Biochemist: The target is a phage-related protein from Pseudomonas: MSHDENRKTRTRFIAKEIVFCPGAEKELKALPEAHQISFMHNLNLVANGMDPTLGIDHLESAGAGVIELKINGKPAFRCIYYNKLPGKVVVVHATPKTTNGSDPKILKLVKLRLKAYLSKP

The starting nanobody, numbered sequentially like the target, is: ELQLVESGGGLVQAGGSLTVSCAASGFTKRLAVYGWSRQAPGKERELVAGILGDDITAYADTVKGRFTISRDNAKNTLYLQMNSLKPEDTAMYYCARSDSFSGVRLEKYDYWGQGTQVTVSG

This is the structural model for those sequences.
Amino acid sequence: MSHDENRKTRTRFIAKEIVFCPGAEKELKALPEAHQISFMHNLNLVANGMDPTLGIDHLESAGAGVIELKINGKPAFRCIYYNKLPGKVVVVHATPKTTNGSDPKILKLVKLRLKAYLSKP
Amino acid sequence: ELQLVESGGGLVQAGGSLTVSCAASGFTKRLAVYGWSRQAPGKERELVAGILGDDITAYADTVKGRFTISRDNAKNTLYLQMNSLKPEDTAMYYCARSDSFSGVRLEKYDYWGQGTQVTVSG
Repeated sequence: MSHDENRKTRTRFIAKEIVFCPGAEKELKALPEAHQISFMHNLNLVANGMDPTLGIDHLESAGAGVIELKINGKPAFRCIYYNKLPGKVVVVHATPKTTNGSDPKILKLVKLRLKAYLSKP
Repeated sequence: ELQLVESGGGLVQAGGSLTVSCAASGFTKRLAVYGWSRQAPGKERELVAGILGDDITAYADTVKGRFTISRDNAKNTLYLQMNSLKPEDTAMYYCARSDSFSGVRLEKYDYWGQGTQVTVSG
């Protein structure tokens, strides 16, 4: 096996900056601490160009590069980020989720926040 | 009140290693970003490394693979292990804390130490 497994353990390399849409950091900090850590760990992997270890969905109706990290459970939890801005991983929303499948309230908020974030100069 | 005190700086030859430490006292938080920045003469202060929790780390490109940030929660002490040192690493090194999880941006740091000087000769 090559050096790829050594790269997996070298989480010290950061390629992108993790930033938050207004409101998103407060939402993430309102979650249980274990989930804050898990989401931030996965966002750090993404910022280093690595695949997340959590399950994901692509939220294609919100645009290319909008990805949902998933923590299963009762309730389940979601963290949505945008990964098409150069040099940045933009955390858009974090929330408990009680619905199965697509949640239109989550999708609407993500679209609104991302549009606002990307429209600033 | 949080206090951050750096130590362990000194003179070291190029190619050498040095560890700087930061003792945190007063109000400390497990889930905050602690970090190291540096300022070389005539240069703007720059972030070097940050850590959230035990192992969620970020590094500046200029130090990747050479520097390791770590934290001893029992001692409330932050470390920066610096290997393969270059003259360009000469700077005052500052310990800091950010309450924002985005702690890779200098303006997010609200608490700062006084610094410890690292000088790399050669």

Structural biologist: Every structure and outcome here is a computed prediction, with no measurement to confirm it.

Biochemist: The first round changes the binder's alanine 58 to valine, in CDR2. What happens?

Structural biologist: Ala58 has no consistent contact with the target. Predicted affinity rises, and this becomes the working design. Val58 makes no lasting contact either, but the binder shifts: its Val104 and Arg105 leave target Glu17, and Arg105 instead rests on Ile18 and hydrogen-bonds to Asn44 and the Lys16 backbone. The benefit seems indirect.

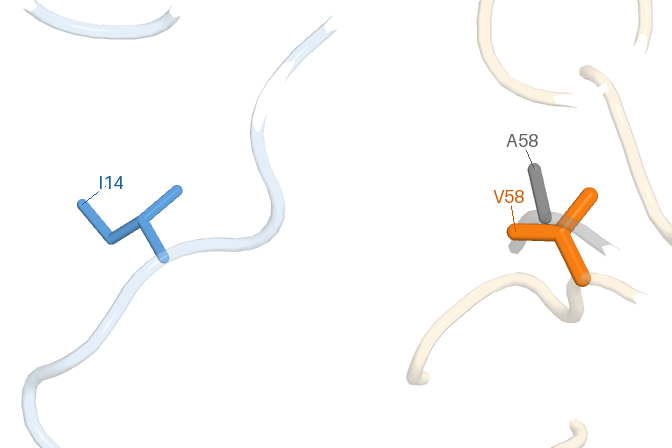
Alanine 58 to valine near target Ile14, with the old side chain gray, the new one orange and the target blue. In every panel, a dashed line is a polar contact in that particular model; the text goes by what most predictions agree on, which may be fewer bonds.

Biochemist: And isoleucine 56 to valine, also in CDR2?

Structural biologist: Ile56 lies against the target's helical residues Ile37, Met40, His41 and Asn44. Computed binding goes down sharply, and no reliable binding mode emerges. Valine is only one carbon smaller, so this patch probably needs to be filled closely.

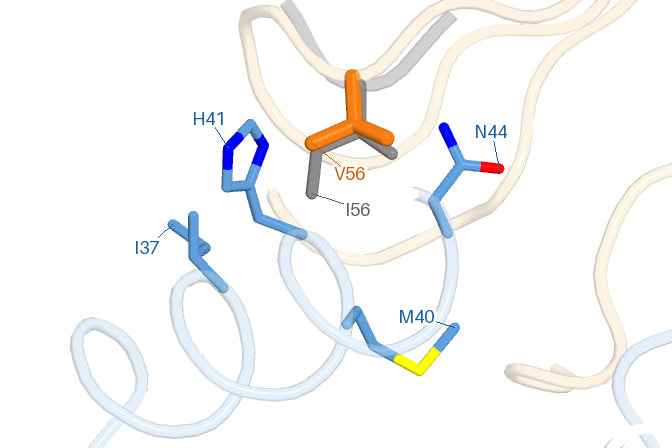
Isoleucine 56 to valine, overlaid on the earlier pose beside target Ile37, Met40, His41 and Asn44.

Biochemist: What about leucine 106 to histidine, in CDR3?

Structural biologist: Leu106 touches target Glu17. The substitution is predicted to be very harmful. His106 loses that contact, binder Ser102 loses its hydrogen bond to the target's Ile18 backbone, and binder Arg105 leaves Ile18 and Asn44 for Phe13. Leucine may help position the loop.

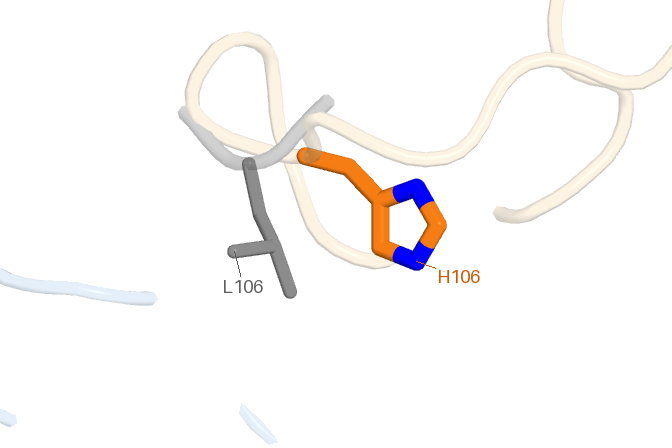
Leucine 106 to histidine, with the old binder overlaid on the new pose.

Biochemist: Next come leucine 31 to threonine, leucine 52 to asparagine, serine 100 to threonine and arginine 105 to leucine.

Structural biologist: These span all three CDRs. Leu31 touches target Glu33 and Ile37, Leu52 touches Met40, and Ser100 hydrogen-bonds to Glu25. Arg105 reaches target Lys16, Ile18, Asn44, Ala47 and Asn48. Predicted affinity falls steeply, leaving the binder's placement uncertain. Both nonpolar packing and hydrogen bonds may suffer, but no single substitution can be blamed.

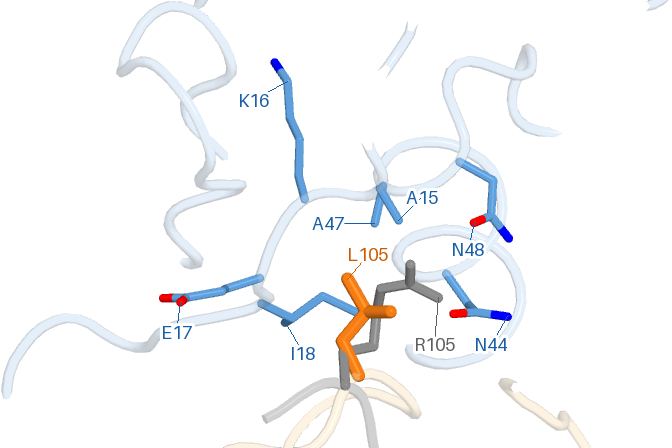
Arginine 105 to leucine, overlaid on the earlier pose near target Lys16, Ile18, Asn44, Ala47 and Asn48.

Biochemist: How does leucine 31 to phenylalanine fare?

Structural biologist: This CDR1 leucine sits against target Glu33 and Ile37. The change is predicted to be strongly deleterious. There is no dependable complex to inspect, though the ring may be too bulky for that helix surface.

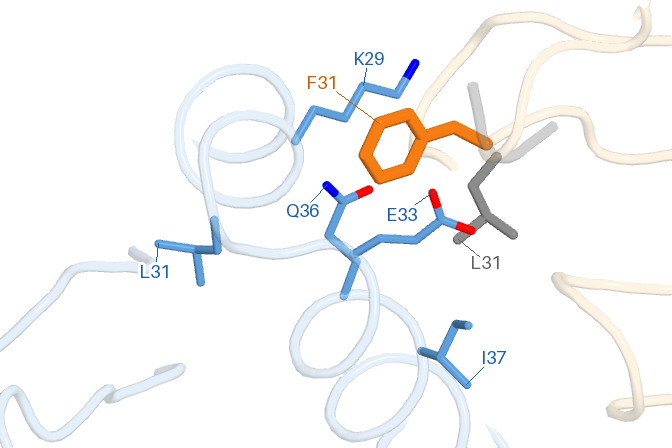
Leucine 31 to phenylalanine, overlaid on the earlier pose near target Glu33, Gln36 and Ile37.

Biochemist: And serine 102 to valine, in CDR3?

Structural biologist: Ser102 hydrogen-bonds to the backbone of Ile18, in a target strand. Computed binding goes far down, and the docking becomes uncertain. Valine's side chain cannot hydrogen-bond, which likely matters beside exposed backbone.

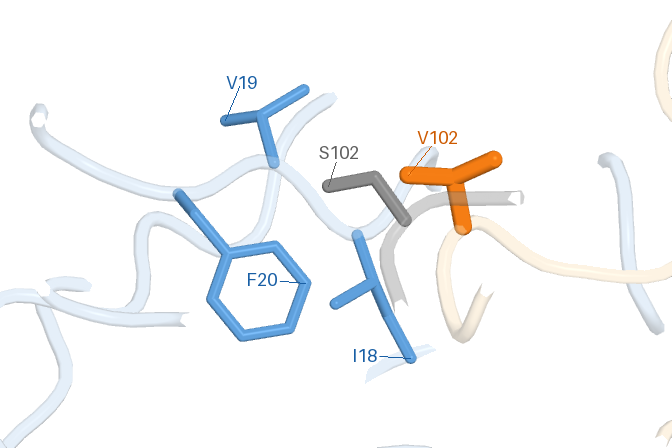
Serine 102 to valine beside target Ile18, Val19 and Phe20.

Biochemist: What of isoleucine 56 to tyrosine, phenylalanine 101 to lysine, arginine 105 to glutamate and leucine 106 to arginine together?

Structural biologist: Ile56 covers the helix around target Met40, Arg105 bridges strand and helix, and Leu106 touches target Glu17. Phe101 nestles among target Phe20, Leu28, Lys29, Gln36 and Met40, with its backbone bonded to Glu25. Predicted affinity falls greatly, and no convincing arrangement appears. Placing a charge in Phe101's largely nonpolar pocket is one plausible cause among several.

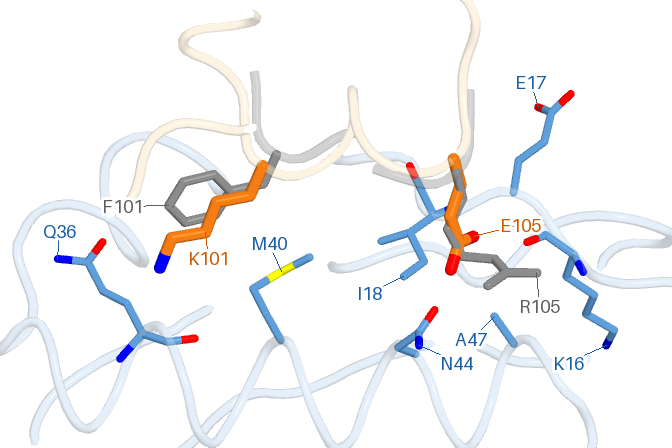
Arginine 105 to glutamate and phenylalanine 101 to lysine, overlaid on the earlier pose near target Glu17, Ile18, Gln36, Met40 and Asn44.

Biochemist: How about serine 102 to glutamate?

Structural biologist: Again this replaces the serine bonded to the target's Ile18 backbone. Predicted affinity rises sharply, and Glu102 joins the working design. It lies along target Val19 and Phe20 and hydrogen-bonds to the Phe20 backbone. It probably offers more reach and packing than serine while supplying the polar group that valine lacks.

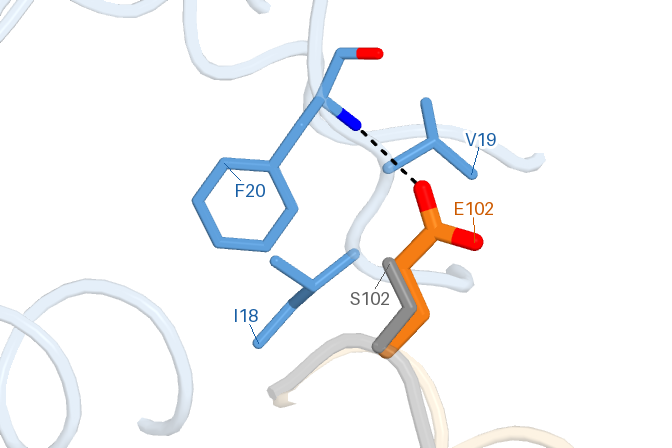
Serine 102 to glutamate beside target Ile18, Val19 and Phe20.

Biochemist: Then serine 100 to tyrosine, phenylalanine 101 to tryptophan, glutamate 102 to phenylalanine and leucine 106 to tyrosine?

Structural biologist: Ser100 bonds to target Glu25, Phe101 fills its pocket, Glu102 holds the strand, and Leu106 touches target Glu17. The set is predicted to be highly deleterious, and the binder cannot be placed reliably. So many larger rings may crowd CDR3 and disrupt its hydrogen bonds.

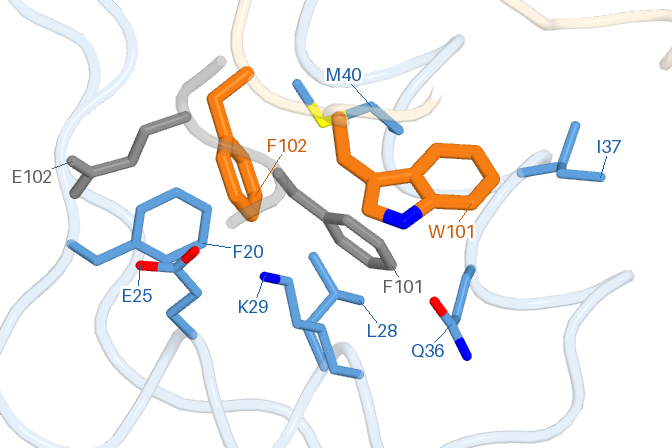
Phenylalanine 101 to tryptophan and glutamate 102 to phenylalanine near target Phe20, Glu25, Leu28, Lys29 and Met40.

Biochemist: What comes of leucine 31 to valine, valine 58 back to alanine, glycine 103 to phenylalanine and valine 104 to threonine?

Structural biologist: Leu31 touches target Glu33 and Ile37, Val58 grazes Asn44, Val104 grazes Mett40's side of the helix, and Gly103 has no regular partner. Computed binding goes up, and all four enter the working design.

Val31 keeps the same partners, while Phe103 only brushes target Ile18 and Asn44. The binder shifts, bringing its Ala58 and Thr104 onto target Phe13 and its Lys64 onto Ile14, as its Arg105 releases Lys16, Ile18 and Asn44. Covering the target's nonpolar loop may explain the gain, but the credit belongs to the set.

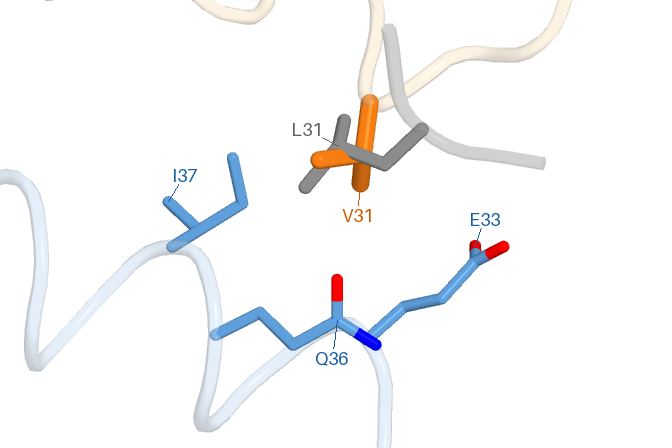
Leucine 31 to valine beside target Glu33, Gln36 and Ile37.

Biochemist: And valine 31 to threonine, alanine 32 to aspartate, glutamate 102 to glutamine and leucine 106 to isoleucine?

Structural biologist: Val31 touches target Glu33 and Ile37. Glu102 holds target Val19 and Phe20, though near the like charge of Glu25. Ala32 and Leu106 have no stable target partners at this point. Predicted affinity falls a long way.

In a shifted pose, Thr31 adds target Gln36, and Gln102 moves along the strand to bond with the Lys16 and Ile18 backbone. Asp32 and Ile106 stay unengaged. Binder Ile56 loses target Met40 and Asn44, and binder Thr57 loses its backbone bond to Asn44. Those losses may outweigh the new contacts, though the responsible substitution is unclear.

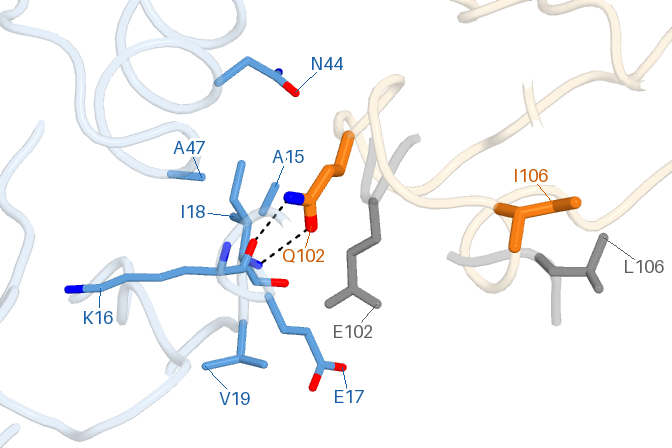
Glutamate 102 to glutamine and leucine 106 to isoleucine near target Lys16, Glu17, Ile18, Val19 and Asn44.

Biochemist: What does alanine 32 to serine do alone?

Structural biologist: Ala32, in CDR1, makes no persistent target contact. The substitution is predicted to be harmful. Ser32 makes none either, so the contacts don't explain the result.

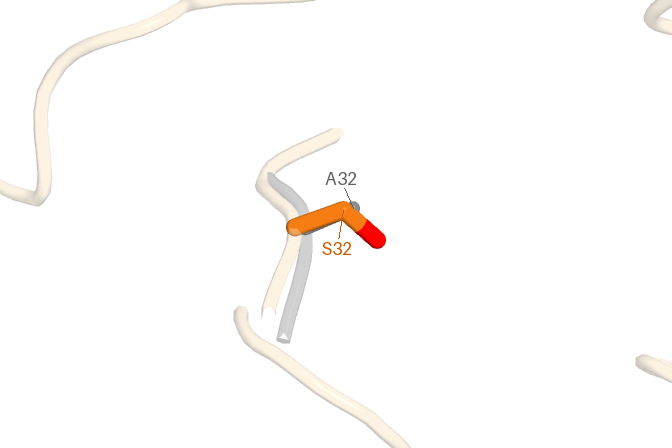
Alanine 32 to serine, with no target residue near enough to draw.

Biochemist: And arginine 30 to serine, in the same loop?

Structural biologist: Arg30 has no settled partner on the target. This is predicted to be neutral, and the working design keeps arginine. Ser30 just skims target Glu33, suggesting a peripheral position.

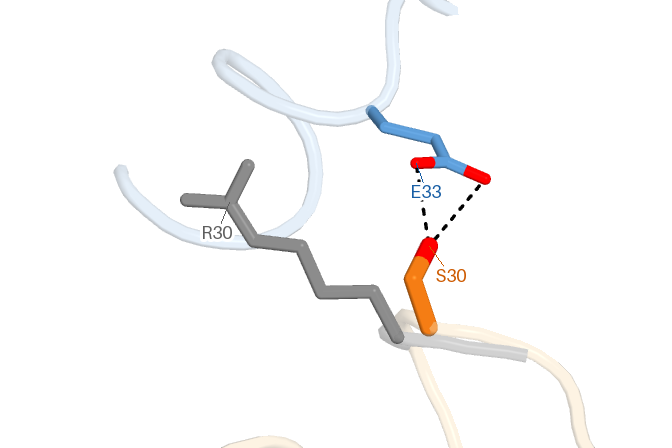
Arginine 30 to serine near target Glu33.

Biochemist: What about phenylalanine 103 to tyrosine, in CDR3?

Structural biologist: Phe103 lightly touches target Ile18 and Asn44. Computed binding goes down. Tyr103 presses against target Ile18 and Met40 and hydrogen-bonds to Asn44, but binder Thr57 loses its own backbone bond to that residue. The hydroxyl may compete for a partner already in use.

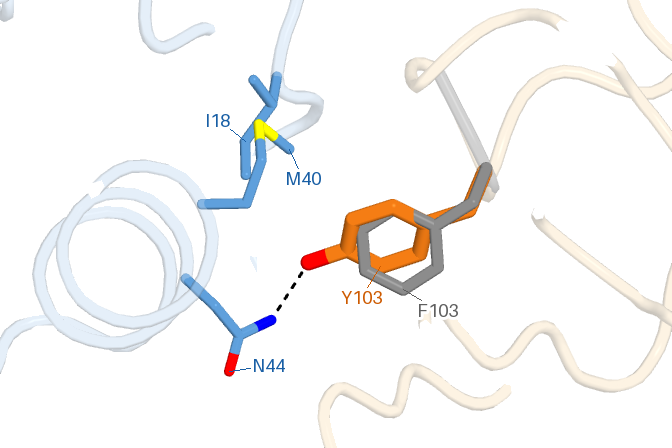
Phenylalanine 103 to tyrosine beside target Ile18, Met40 and Asn44.

Biochemist: And aspartate 110 to asparagine?

Structural biologist: Asp110, late in CDR3, has no sustained target contact. The change is predicted to be harmless, but brings no gain and is not kept. Asn110 is equally unengaged, so this charge seems to matter little.

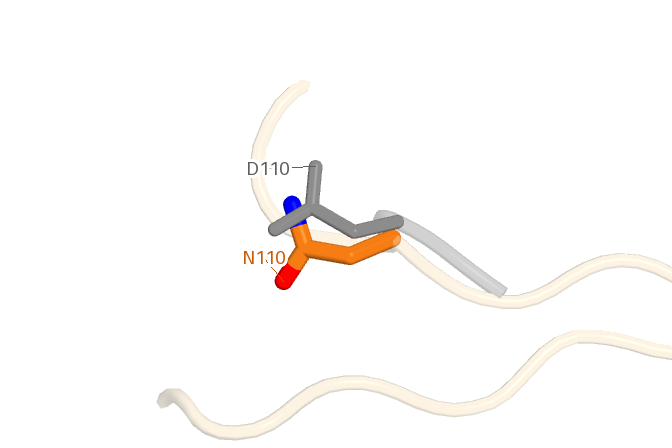
Aspartate 110 to asparagine, with no target residue near enough to draw.

Biochemist: How do threonine 57 to leucine, serine 100 to asparagine, phenylalanine 101 to tyrosine and glutamate 102 to leucine fare?

Structural biologist: Thr57 bonds to target Asn44, Ser100 to Glu25 and Glu102 to the Phe20 backbone, while Phe101 occupies its pocket. Predicted affinity falls heavily.

The binder moves, and Leu57 meets target His41 and Asn44 as binder Ile56 loses its helix contacts. Asn100 finds no partner, and Leu102 touches only target Ile18. Tyr101 keeps target Lys29 and Met40 and gains a backbone bond to Asn44, but loses Phe20, Glu25, Leu28 and Gln36. Several anchors appear to give way together.

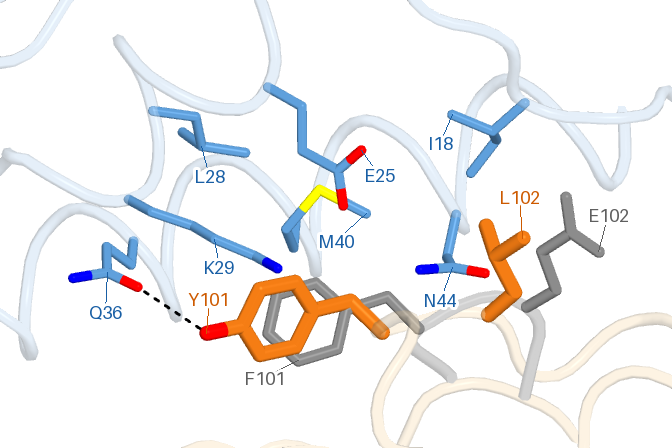
Phenylalanine 101 to tyrosine and glutamate 102 to leucine near target Ile18, Glu25, Lys29, Met40 and Asn44.

Biochemist: Which design comes out best overall?

Structural biologist: The one carrying leucine 31 to valine, serine 102 to glutamate, glycine 103 to phenylalanine and valine 104 to threonine, with Ala58 restored. Its predicted affinity is far above the start's, and its interface is modelled with confidence: ELQLVESGGGLVQAGGSLTVSCAASGFTKRVAVYGWSRQAPGKERELVAGILGDDITAYADTVKGRFTISRDNAKNTLYLQMNSLKPEDTAMYYCARSDSFEFTRLEKYDYWGQGTQVTVSG

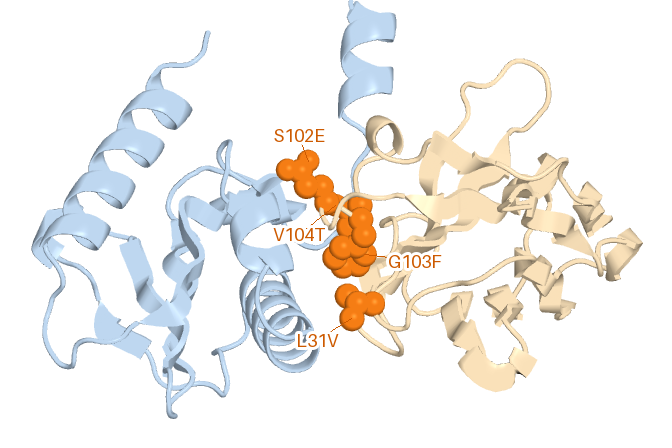
The whole final complex, with the target pale blue, the binder pale orange and side chains that differ from the start as orange spheres.

Biochemist: So what does this target want from a binder?

Structural biologist: The predictions favor phenylalanine at binder position 101, in the pocket around target Phe20, Leu28 and Met40, and serine at 100 bonding to target Glu25, although neither is varied alone. The clearest gain is glutamate at 102, long and polar enough to lie along the strand and bond to its backbone.

On the target helix, they favor closely fitting aliphatic residues: isoleucine at binder position 56, leucine at 52, and valine or leucine at 31, with the Thr57 backbone bonded to target Asn44. Covering target Phe13 and Ile14 also appears useful.

They disfavor valine at 56 or 102, phenylalanine at 31, serine at 32, tyrosine at 103, histidine at 106, and replacing several anchors at once. Binder positions 30 and 110 tolerate the substitutions tried.